# Nanobody design against glutaredoxin

Target, glutaredoxin: MKIEIYGIDEPNYRCAGCEQVKKICEESGHKYKFNRIIVMKDGVPTKDDDILHELKQRIEVGILKLPYIFIDNNYVTFSEFKDLIDY

Starting nanobody, numbered sequentially along its chain: EVQLVESGGGLVQAGGSLRLSCAASGSISSNSVMGWYRQAPGKQRVVVASISSSGSPYYSNSVKGRFTISRDNAKNTVYLQMNSLKPEDTAVYYCWLFQSIDNRYWGQGTQVTVSS

Folding the sequences together gives this model.
Amino acid sequence: MKIEIYGIDEPNYRCAGCEQVKKICEESGHKYKFNRIIVMKDGVPTKDDDILHELKQRIEVGILKLPYIFIDNNYVTFSEFKDLIDY
Amino acid sequence: EVQLVESGGGLVQAGGSLRLSCAASGSISSNSVMGWYRQAPGKQRVVVASISSSGSPYYSNSVKGRFTISRDNAKNTVYLQMNSLKPEDTAVYYCWLFQSIDNRYWGQGTQVTVSS
């Protein structure tokens, strides 16, 4: 099972949904790749345009609502993620 | 919609102190970052200091040890205590709020002038 997450993984700029997905992966023993779409640069939250571009090639993005989760290259909702990972 | 209201700028002699305040009105995210940028004449706007909602500060190298940023989450207010001021600190200081991705606000700016 290949799990990819697009979101925020910054100690000083939090994303509750991103933290939940990471916690579920870690507690269930599943490996995952985390793509950091917002990073802190010099104390300022900054979009990573390359990561955002990558996400937009995989799914249509309107209002950016993090996290985005892919399992085996397929976009899944948080509810579908929990069902597939049996959490 | 968020509105930022700045205060505390003015004229001060080198070695002096000023305290800037910025109150944010409206609905503020629990995941917000507040801070200060400054813009000297003919220069780009640069970060001075920022502070997360958890109270973790950042300072640019030019102000470390002289400036202190703090935040009152109950009042949605950020403060910048500026000590040991130098003429090179002369700038318009802008309050700033990052609420979420694509949701950033700026104050009107307040002039700080440090005479030698």

All structures here are computed, and every outcome reflects a predicted interface rather than a measured affinity.

## Trial 1: F98I/D102T

F98I/D102T is predicted to make the nanobody bind the target better. Both positions lie in CDR3. Phe98 rests against target Tyr13 and Pro45, whereas the smaller Ile98 keeps only Pro45. Asp102 forms a salt bridge with target Lys47, which Thr102 trades for packing against Thr46 and Lys47.

Nearby, binder Ile101 leaves target Lys47, reaches Leu66 and gains a backbone hydrogen bond to Tyr13. Binder Tyr37 and Trp96 lose touch with target Val44 and Pro45, respectively. A better-seated CDR3 may outweigh these losses, though neither replacement can be credited alone. This variant becomes the current lead.

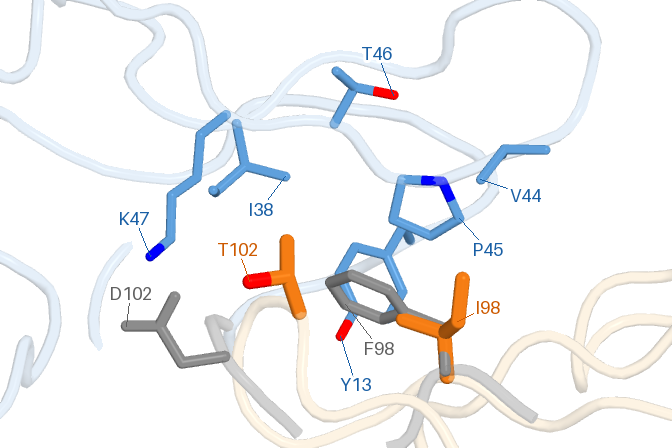
F98I/D102T near target Tyr13, Pro45, Thr46 and Lys47, with old side chains in gray, new ones in orange and target residues in blue. Throughout, dashed lines are the polar contacts of just the one model drawn; the text goes by what most predictions agree on, which may be fewer bonds.

## Trial 2: S32Y/S50L/S56L/T102E

With S32Y/S50L/S56L/T102E, the binder is predicted to grip the target far more loosely. No reliable pose emerges, so only the old contacts can guide us. In CDR2, Ser50 hydrogen-bonds to the backbone of target Gly43, and Ser56 to target Asn12. Leucine side chains can make neither bond. Tyr32 also adds bulk beside target Tyr13, and any attraction between Glu102 and target Lys47 is apparently not enough to compensate. The current lead stays.

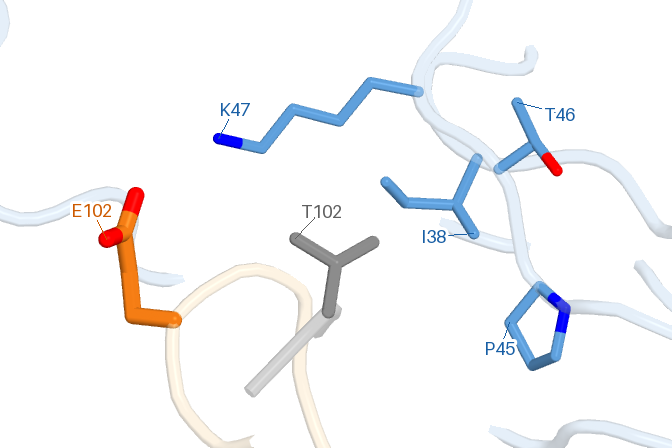
T102E near target Thr46 and Lys47, with the variant overlaid on the lead's pose.

## Trial 3: S50T/S52P/I101Q/N103L

Should S50T/S52P/I101Q/N103L be adopted, the target is expected to be held more tightly. Thr50 preserves serine's hydrogen bond to the target Gly43 backbone and, with its extra methyl group, also packs there. Pro52 lies against target Asn12 as serine did, and may stiffen CDR2.

Gln101 gives up isoleucine's contacts with target Ile38 and Leu64 but reaches Ile8. It keeps the Leu66 packing and the backbone bond to Tyr13, and adds a hydrogen bond to the Leu66 backbone. Glutamine plausibly suits this spot because its stem can lie against nonpolar residues while its amide meets exposed backbone.

Position 103 has no lasting contact before or after. Binder Ile98 now touches target Tyr13, while binder Ser56 loses its bond to Asn12. All four replacements are carried forward, their separate contributions unknown.

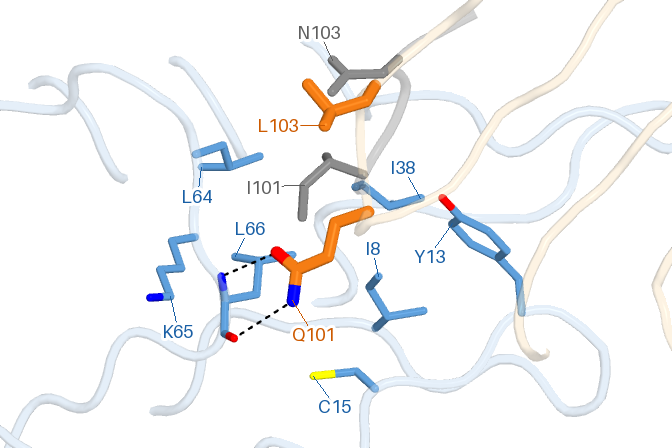
I101Q/N103L, shown with target Ile8, Tyr13, Ile38, Leu64 and Leu66.

## Trial 4: Y58V/Q101M

Y58V/Q101M makes predicted binding weaker. In CDR2, Val58 still meets target Asp42 and Gly43, but offers less surface than the tyrosine ring. Met101 retains the backbone bond to target Tyr13 and packs against Ile38 and Leu66, yet loses Ile8 and the hydrogen bond to the Leu66 backbone. Binder Thr102 picks up target Ile38 and Thr46, while binder Ile98 leaves Tyr13. The smaller residue at 58 or the missing amide at 101 could explain the decline. Neither replacement is kept.

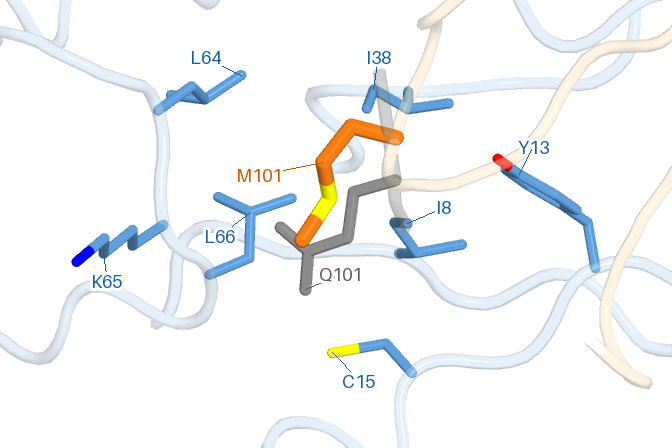
Q101M among target Ile8, Tyr13, Ile38 and Leu66.

## Trial 5: S32R/V33A/G55R/S56Q

For the S32R/V33A/G55R/S56Q variant, the modelled interface binds far worse. There is no dependable pose to inspect. In the current lead, CDR1's Val33 packs against target Tyr13 and Pro45, and alanine would probably leave a gap there. The other replacements put longer side chains where small residues only graze target Tyr13 or Asn12. Lost packing and crowding are both possible causes, and the variant is dropped.

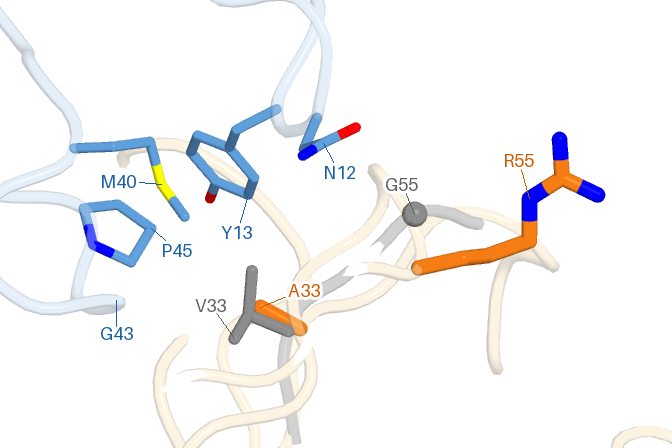
V33A/G55R near target Asn12, Tyr13 and Pro45, with the variant overlaid on the lead's pose.

## Trial 6: T50N/Y58E

T50N/Y58E is predicted to make the nanobody bind much worse. The model cannot place it with confidence. Both replacements alter residues that face the target's Asp42–Gly43 loop. Asn50 can donate a hydrogen bond, but with a different reach from threonine's hydroxyl, while Glu58 removes a ring and would bring negative charge near target Asp42. The current lead is unchanged.

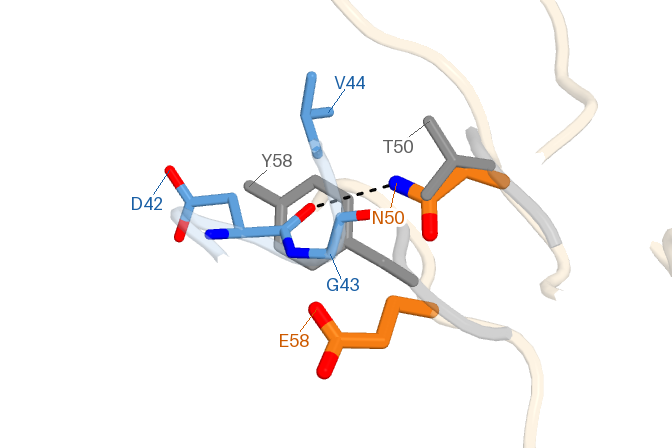
T50N/Y58E beside target Asp42, Gly43 and Val44.

## Trial 7: Y58E/T102W

With Y58E/T102W, the computed grip on the target is far looser. Glu58 still lies against target Asp42 and Gly43. Thr102 touches target Lys47 and Leu64 in the current lead, whereas Trp102 packs against Ile38 and Lys47 and hydrogen-bonds to Tyr13 and the Pro45 backbone. Binder Val47 gains target Val44, and binder Gln99 gains a backbone bond to Tyr13.

However, binder Gln101 loses both target Ile8 and its own bond to Tyr13. The bulky tryptophan may displace it, or losing the Tyr58 ring may dominate. New contacts do not guarantee a better design, and this pair is discarded.

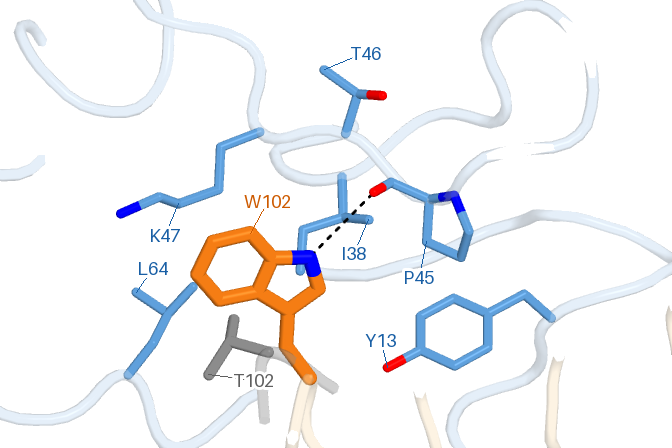
T102W with target Tyr13, Ile38, Pro45 and Lys47.

## Trial 8: S54A/Y58R

Should S54A/Y58R be adopted, the predicted hold on the target will be much weaker. No trustworthy pose is found. Ser54 only brushes target Asn12, so suspicion falls more on position 58. Arginine might be expected to pair with target Asp42, yet variants with either charge here fare badly. This suggests that tyrosine's shape matters more than charge. The current lead stands.

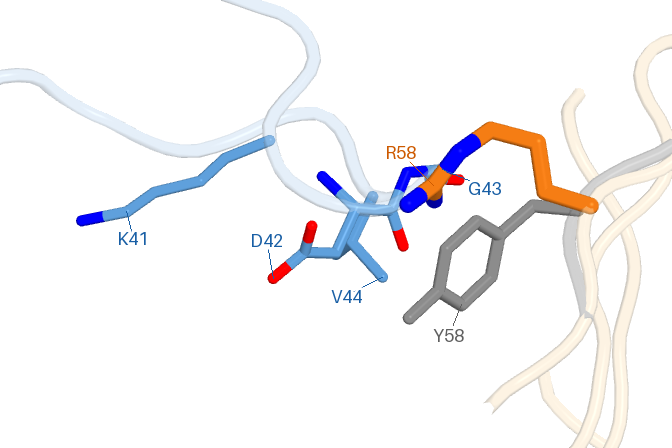
Y58R near target Lys41, Asp42 and Gly43, with the variant overlaid on the lead's pose.

## Trial 9: V33Y/Q101V

V33Y/Q101V makes modelled binding far weaker. Tyr33 extends valine's contacts with target Tyr13 and Pro45 to Asn12 and Met40. Val101 moves to target Ile38, Lys47 and Leu64, abandoning Ile8, Leu66 and both of glutamine's hydrogen bonds.

Binder Ser100 takes up a backbone bond to target Tyr13, but binder Ile98 and Thr102 lose Tyr13 and Lys47, respectively. Valine seems too short and nonpolar to do glutamine's job, although the larger Tyr33 may also disturb the fit. Both are set aside.

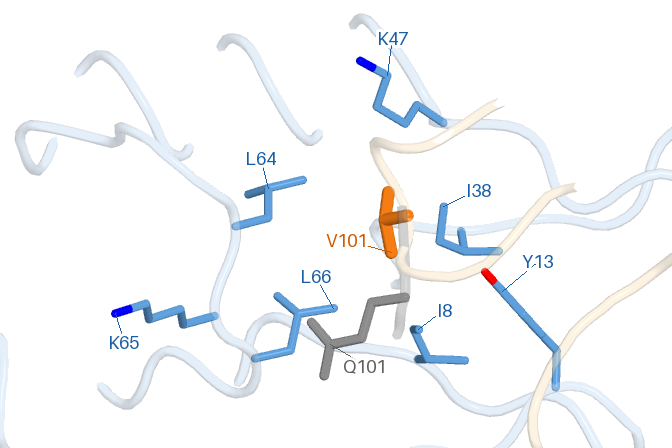
Q101V among target Ile8, Ile38, Lys47, Leu64 and Leu66.

## Trial 10: P52V/S54Q

For the P52V/S54Q variant, the interface is predicted to bind much worse. Pro52 sits against target Asn12, whereas Val52 only skims Asn12 and Tyr13. Gln54 loses even serine's light touch on Asn12. Farther away, binder Asn31 stops packing against target Arg14, and binder Ile98 leaves Tyr13. A change in CDR2 shape may loosen the fit along this whole target loop. The current lead is retained.

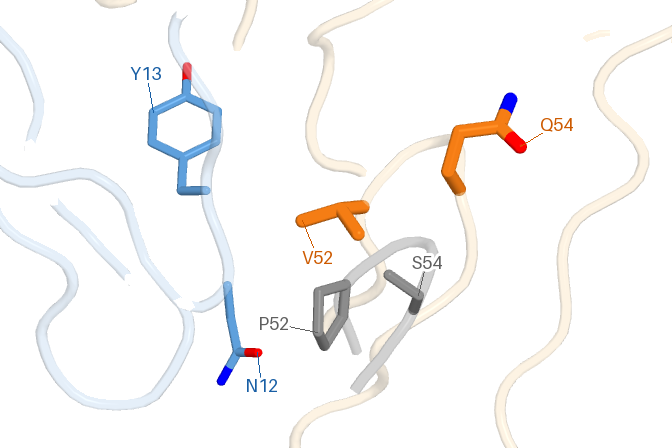
P52V/S54Q beside target Asn12 and Tyr13.

## Trial 11: P52T/S54K/G55P/Y58I

P52T/S54K/G55P/Y58I is expected to make the nanobody bind far worse. The binder adopts a different pose. Thr52 meets target Asn74 instead of Asn12, and Ile58 meets Ile71, Asn74 and Leu84 instead of Asp42 and Gly43. Lys54 and Pro55 have no lasting contacts. Swapping flexible glycine for constrained proline may reshape CDR2, and the new contacts probably reflect loss of the original fit. Nothing is carried forward.

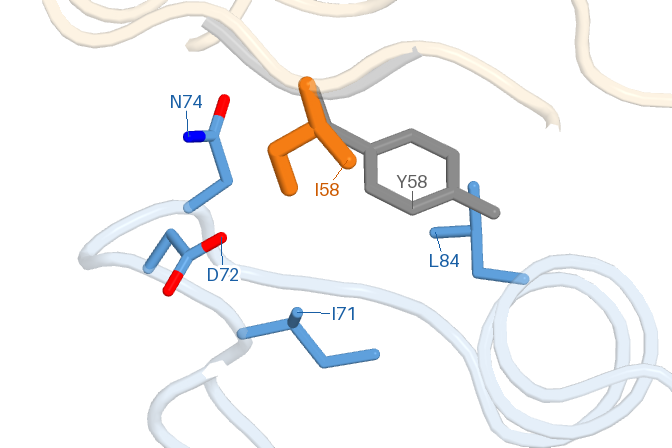
Y58I near target Ile71, Asn74 and Leu84, with the lead overlaid on the variant's pose.

## Trial 12: S32T/T50H/S100G/Q101M

With S32T/T50H/S100G/Q101M, binding is predicted to be much looser. The pose is too uncertain to read. His50 puts a ring where a small hydroxyl residue fits against target Gly43, and Met101 lacks an amide to offer the target Leu66 backbone. Ser32 and Ser100 only graze target Tyr13, though glycine at 100 could make CDR3 floppier. The cause cannot be isolated, and the current lead stays.

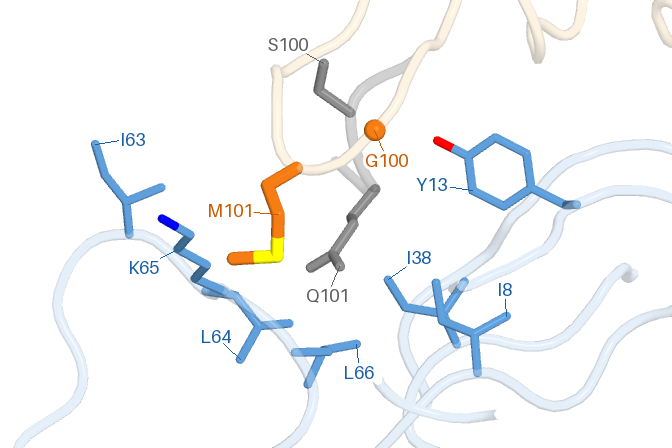
Q101M/S100G near target Ile8, Tyr13 and Leu66, with the variant overlaid on the lead's pose.

## Trial 13: P52Y/Y58N

Should P52Y/Y58N be adopted, the target is expected to be held far more weakly. The prediction settles on no convincing pose. Tyr52 may be too large for proline's place against target Asn12, while Asn58 offers little surface to cover target Asp42 and Gly43. A ring added at one CDR2 position apparently does not make up for one removed at another. The pair is dropped.

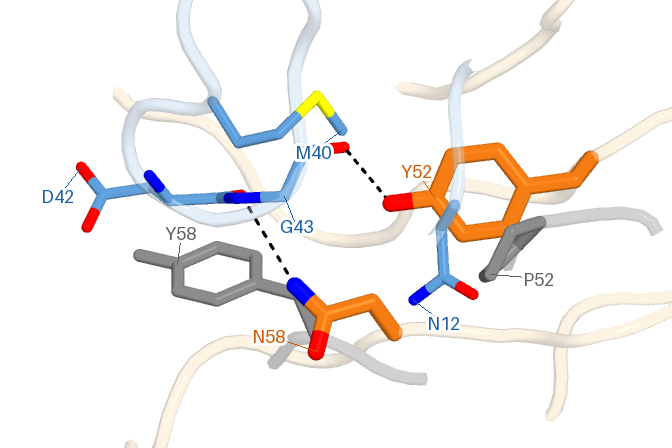
P52Y/Y58N with target Asn12, Asp42 and Gly43.

## Trial 14: I98F/Q101V

I98F/Q101V makes computed binding much weaker. Phe98 restores the starting residue but touches only target Pro45, where isoleucine also reaches Tyr13. Val101 again settles against target Ile38, Lys47 and Leu64 without glutamine's hydrogen bonds. Binder Asn31 and Thr102 lose their packing against target Arg14 and Lys47, respectively. The resemblance to trial 9 points toward Q101V, although it is never tested alone. The current lead remains.

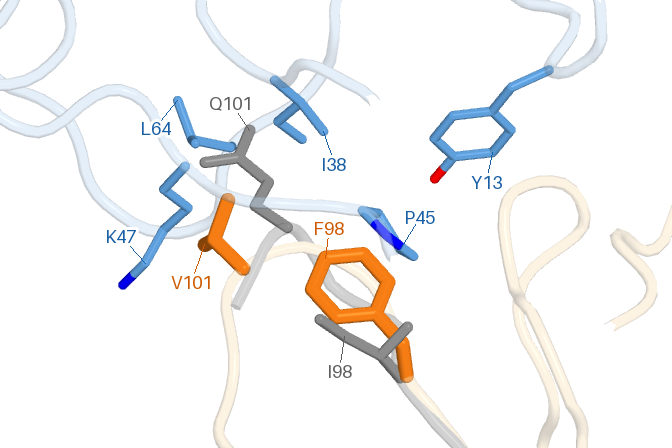
Q101V/I98F near target Tyr13, Ile38, Pro45, Lys47 and Leu64, with the lead overlaid on the variant's pose.

## Trial 15: I28V/R104N

For the I28V/R104N variant, the modelled interface binds better. Neither position 28 in CDR1 nor 104 in CDR3 makes a lasting target contact, before or after. Arg104 hydrogen-bonds to the target Pro45 backbone in the starting design, but no longer does so in the current lead. The one gain is that binder Trp96 packs against Pro45 again. Shorter side chains may help the loops settle, but the contacts explain little. This variant becomes the current lead.

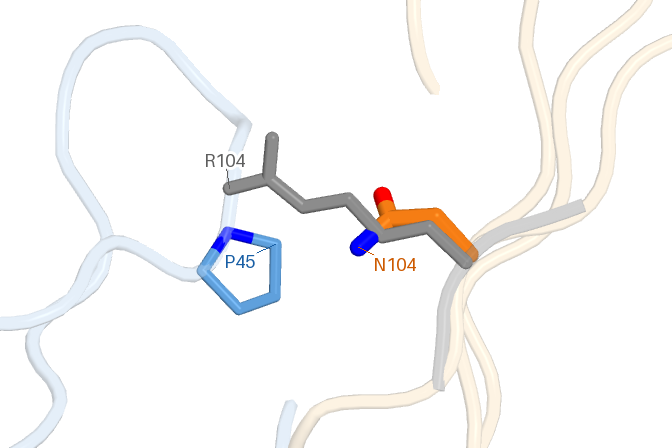
R104N shown with target Pro45.

## Trial 16: S54T/Y58M

S54T/Y58M is predicted to make the nanobody bind far worse. Thr54 brushes target Asn12 as serine did, and Met58 meets the same target Asp42 and Gly43 as tyrosine, so the contacts do not explain the drop. Given the other variants at 58, a flexible chain may be a poor substitute for a flat ring, though S54T could contribute. The pair is not kept.

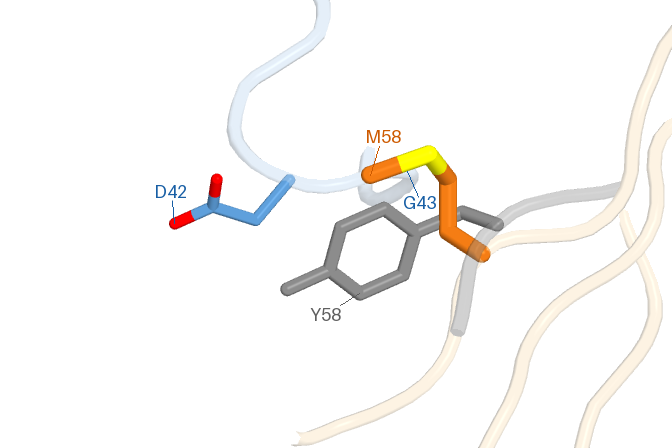
Y58M beside target Asp42 and Gly43.

## The final design

The best design comes from trial 15 and carries I28V/S50T/S52P/F98I/I101Q/D102T/N103L/R104N. It is predicted to bind far better than the starting nanobody, and its interface is modelled with confidence.

Final sequence: EVQLVESGGGLVQAGGSLRLSCAASGSVSSNSVMGWYRQAPGKQRVVVATIPSSGSPYYSNSVKGRFTISRDNAKNTVYLQMNSLKPEDTAVYYCWLIQSQTLNYWGQGTQVTVSS

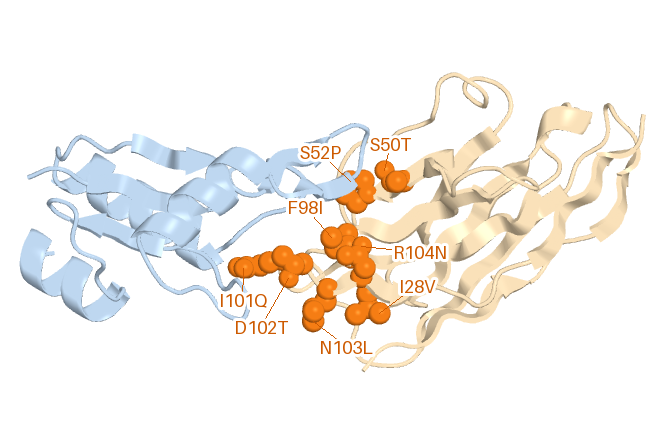
The whole final complex, with the target in pale blue, the binder in pale orange and side chains that differ from the start as orange spheres.

## What this target wants

The predictions favor a binder that engages three areas, though no replacement was tested alone. Along the target's Asn12–Arg14 loop, they favor compact residues: binder Pro52 against Asn12, and binder Asn31 against Tyr13 and Arg14, with a hydrogen bond to the Arg14 backbone. Nonpolar binder Val33 and Ile98 each bridge target Tyr13 and Pro45.

Along target Asp42–Pro45, they favor a small hydroxyl residue at binder position 50, as in Thr50's bond to the Gly43 backbone. Broad rings supply the packing, with binder Tyr58 over Asp42 and Gly43 and binder Trp96 against Val44 and Pro45.

Near target Ile8 and Leu66, they favor a long, polar-tipped side chain such as binder Gln101, which packs and also bonds to backbone. Beside it, a modest Thr102 suffices against target Lys47, with no salt bridge needed.

The predictions argue against replacing binder Tyr58, putting larger side chains at 50 or 52, reworking CDR2 at 54–56, or trading Gln101 for a nonpolar residue. They also give no support to adding bulk at 33 or 102 merely to touch more of the target.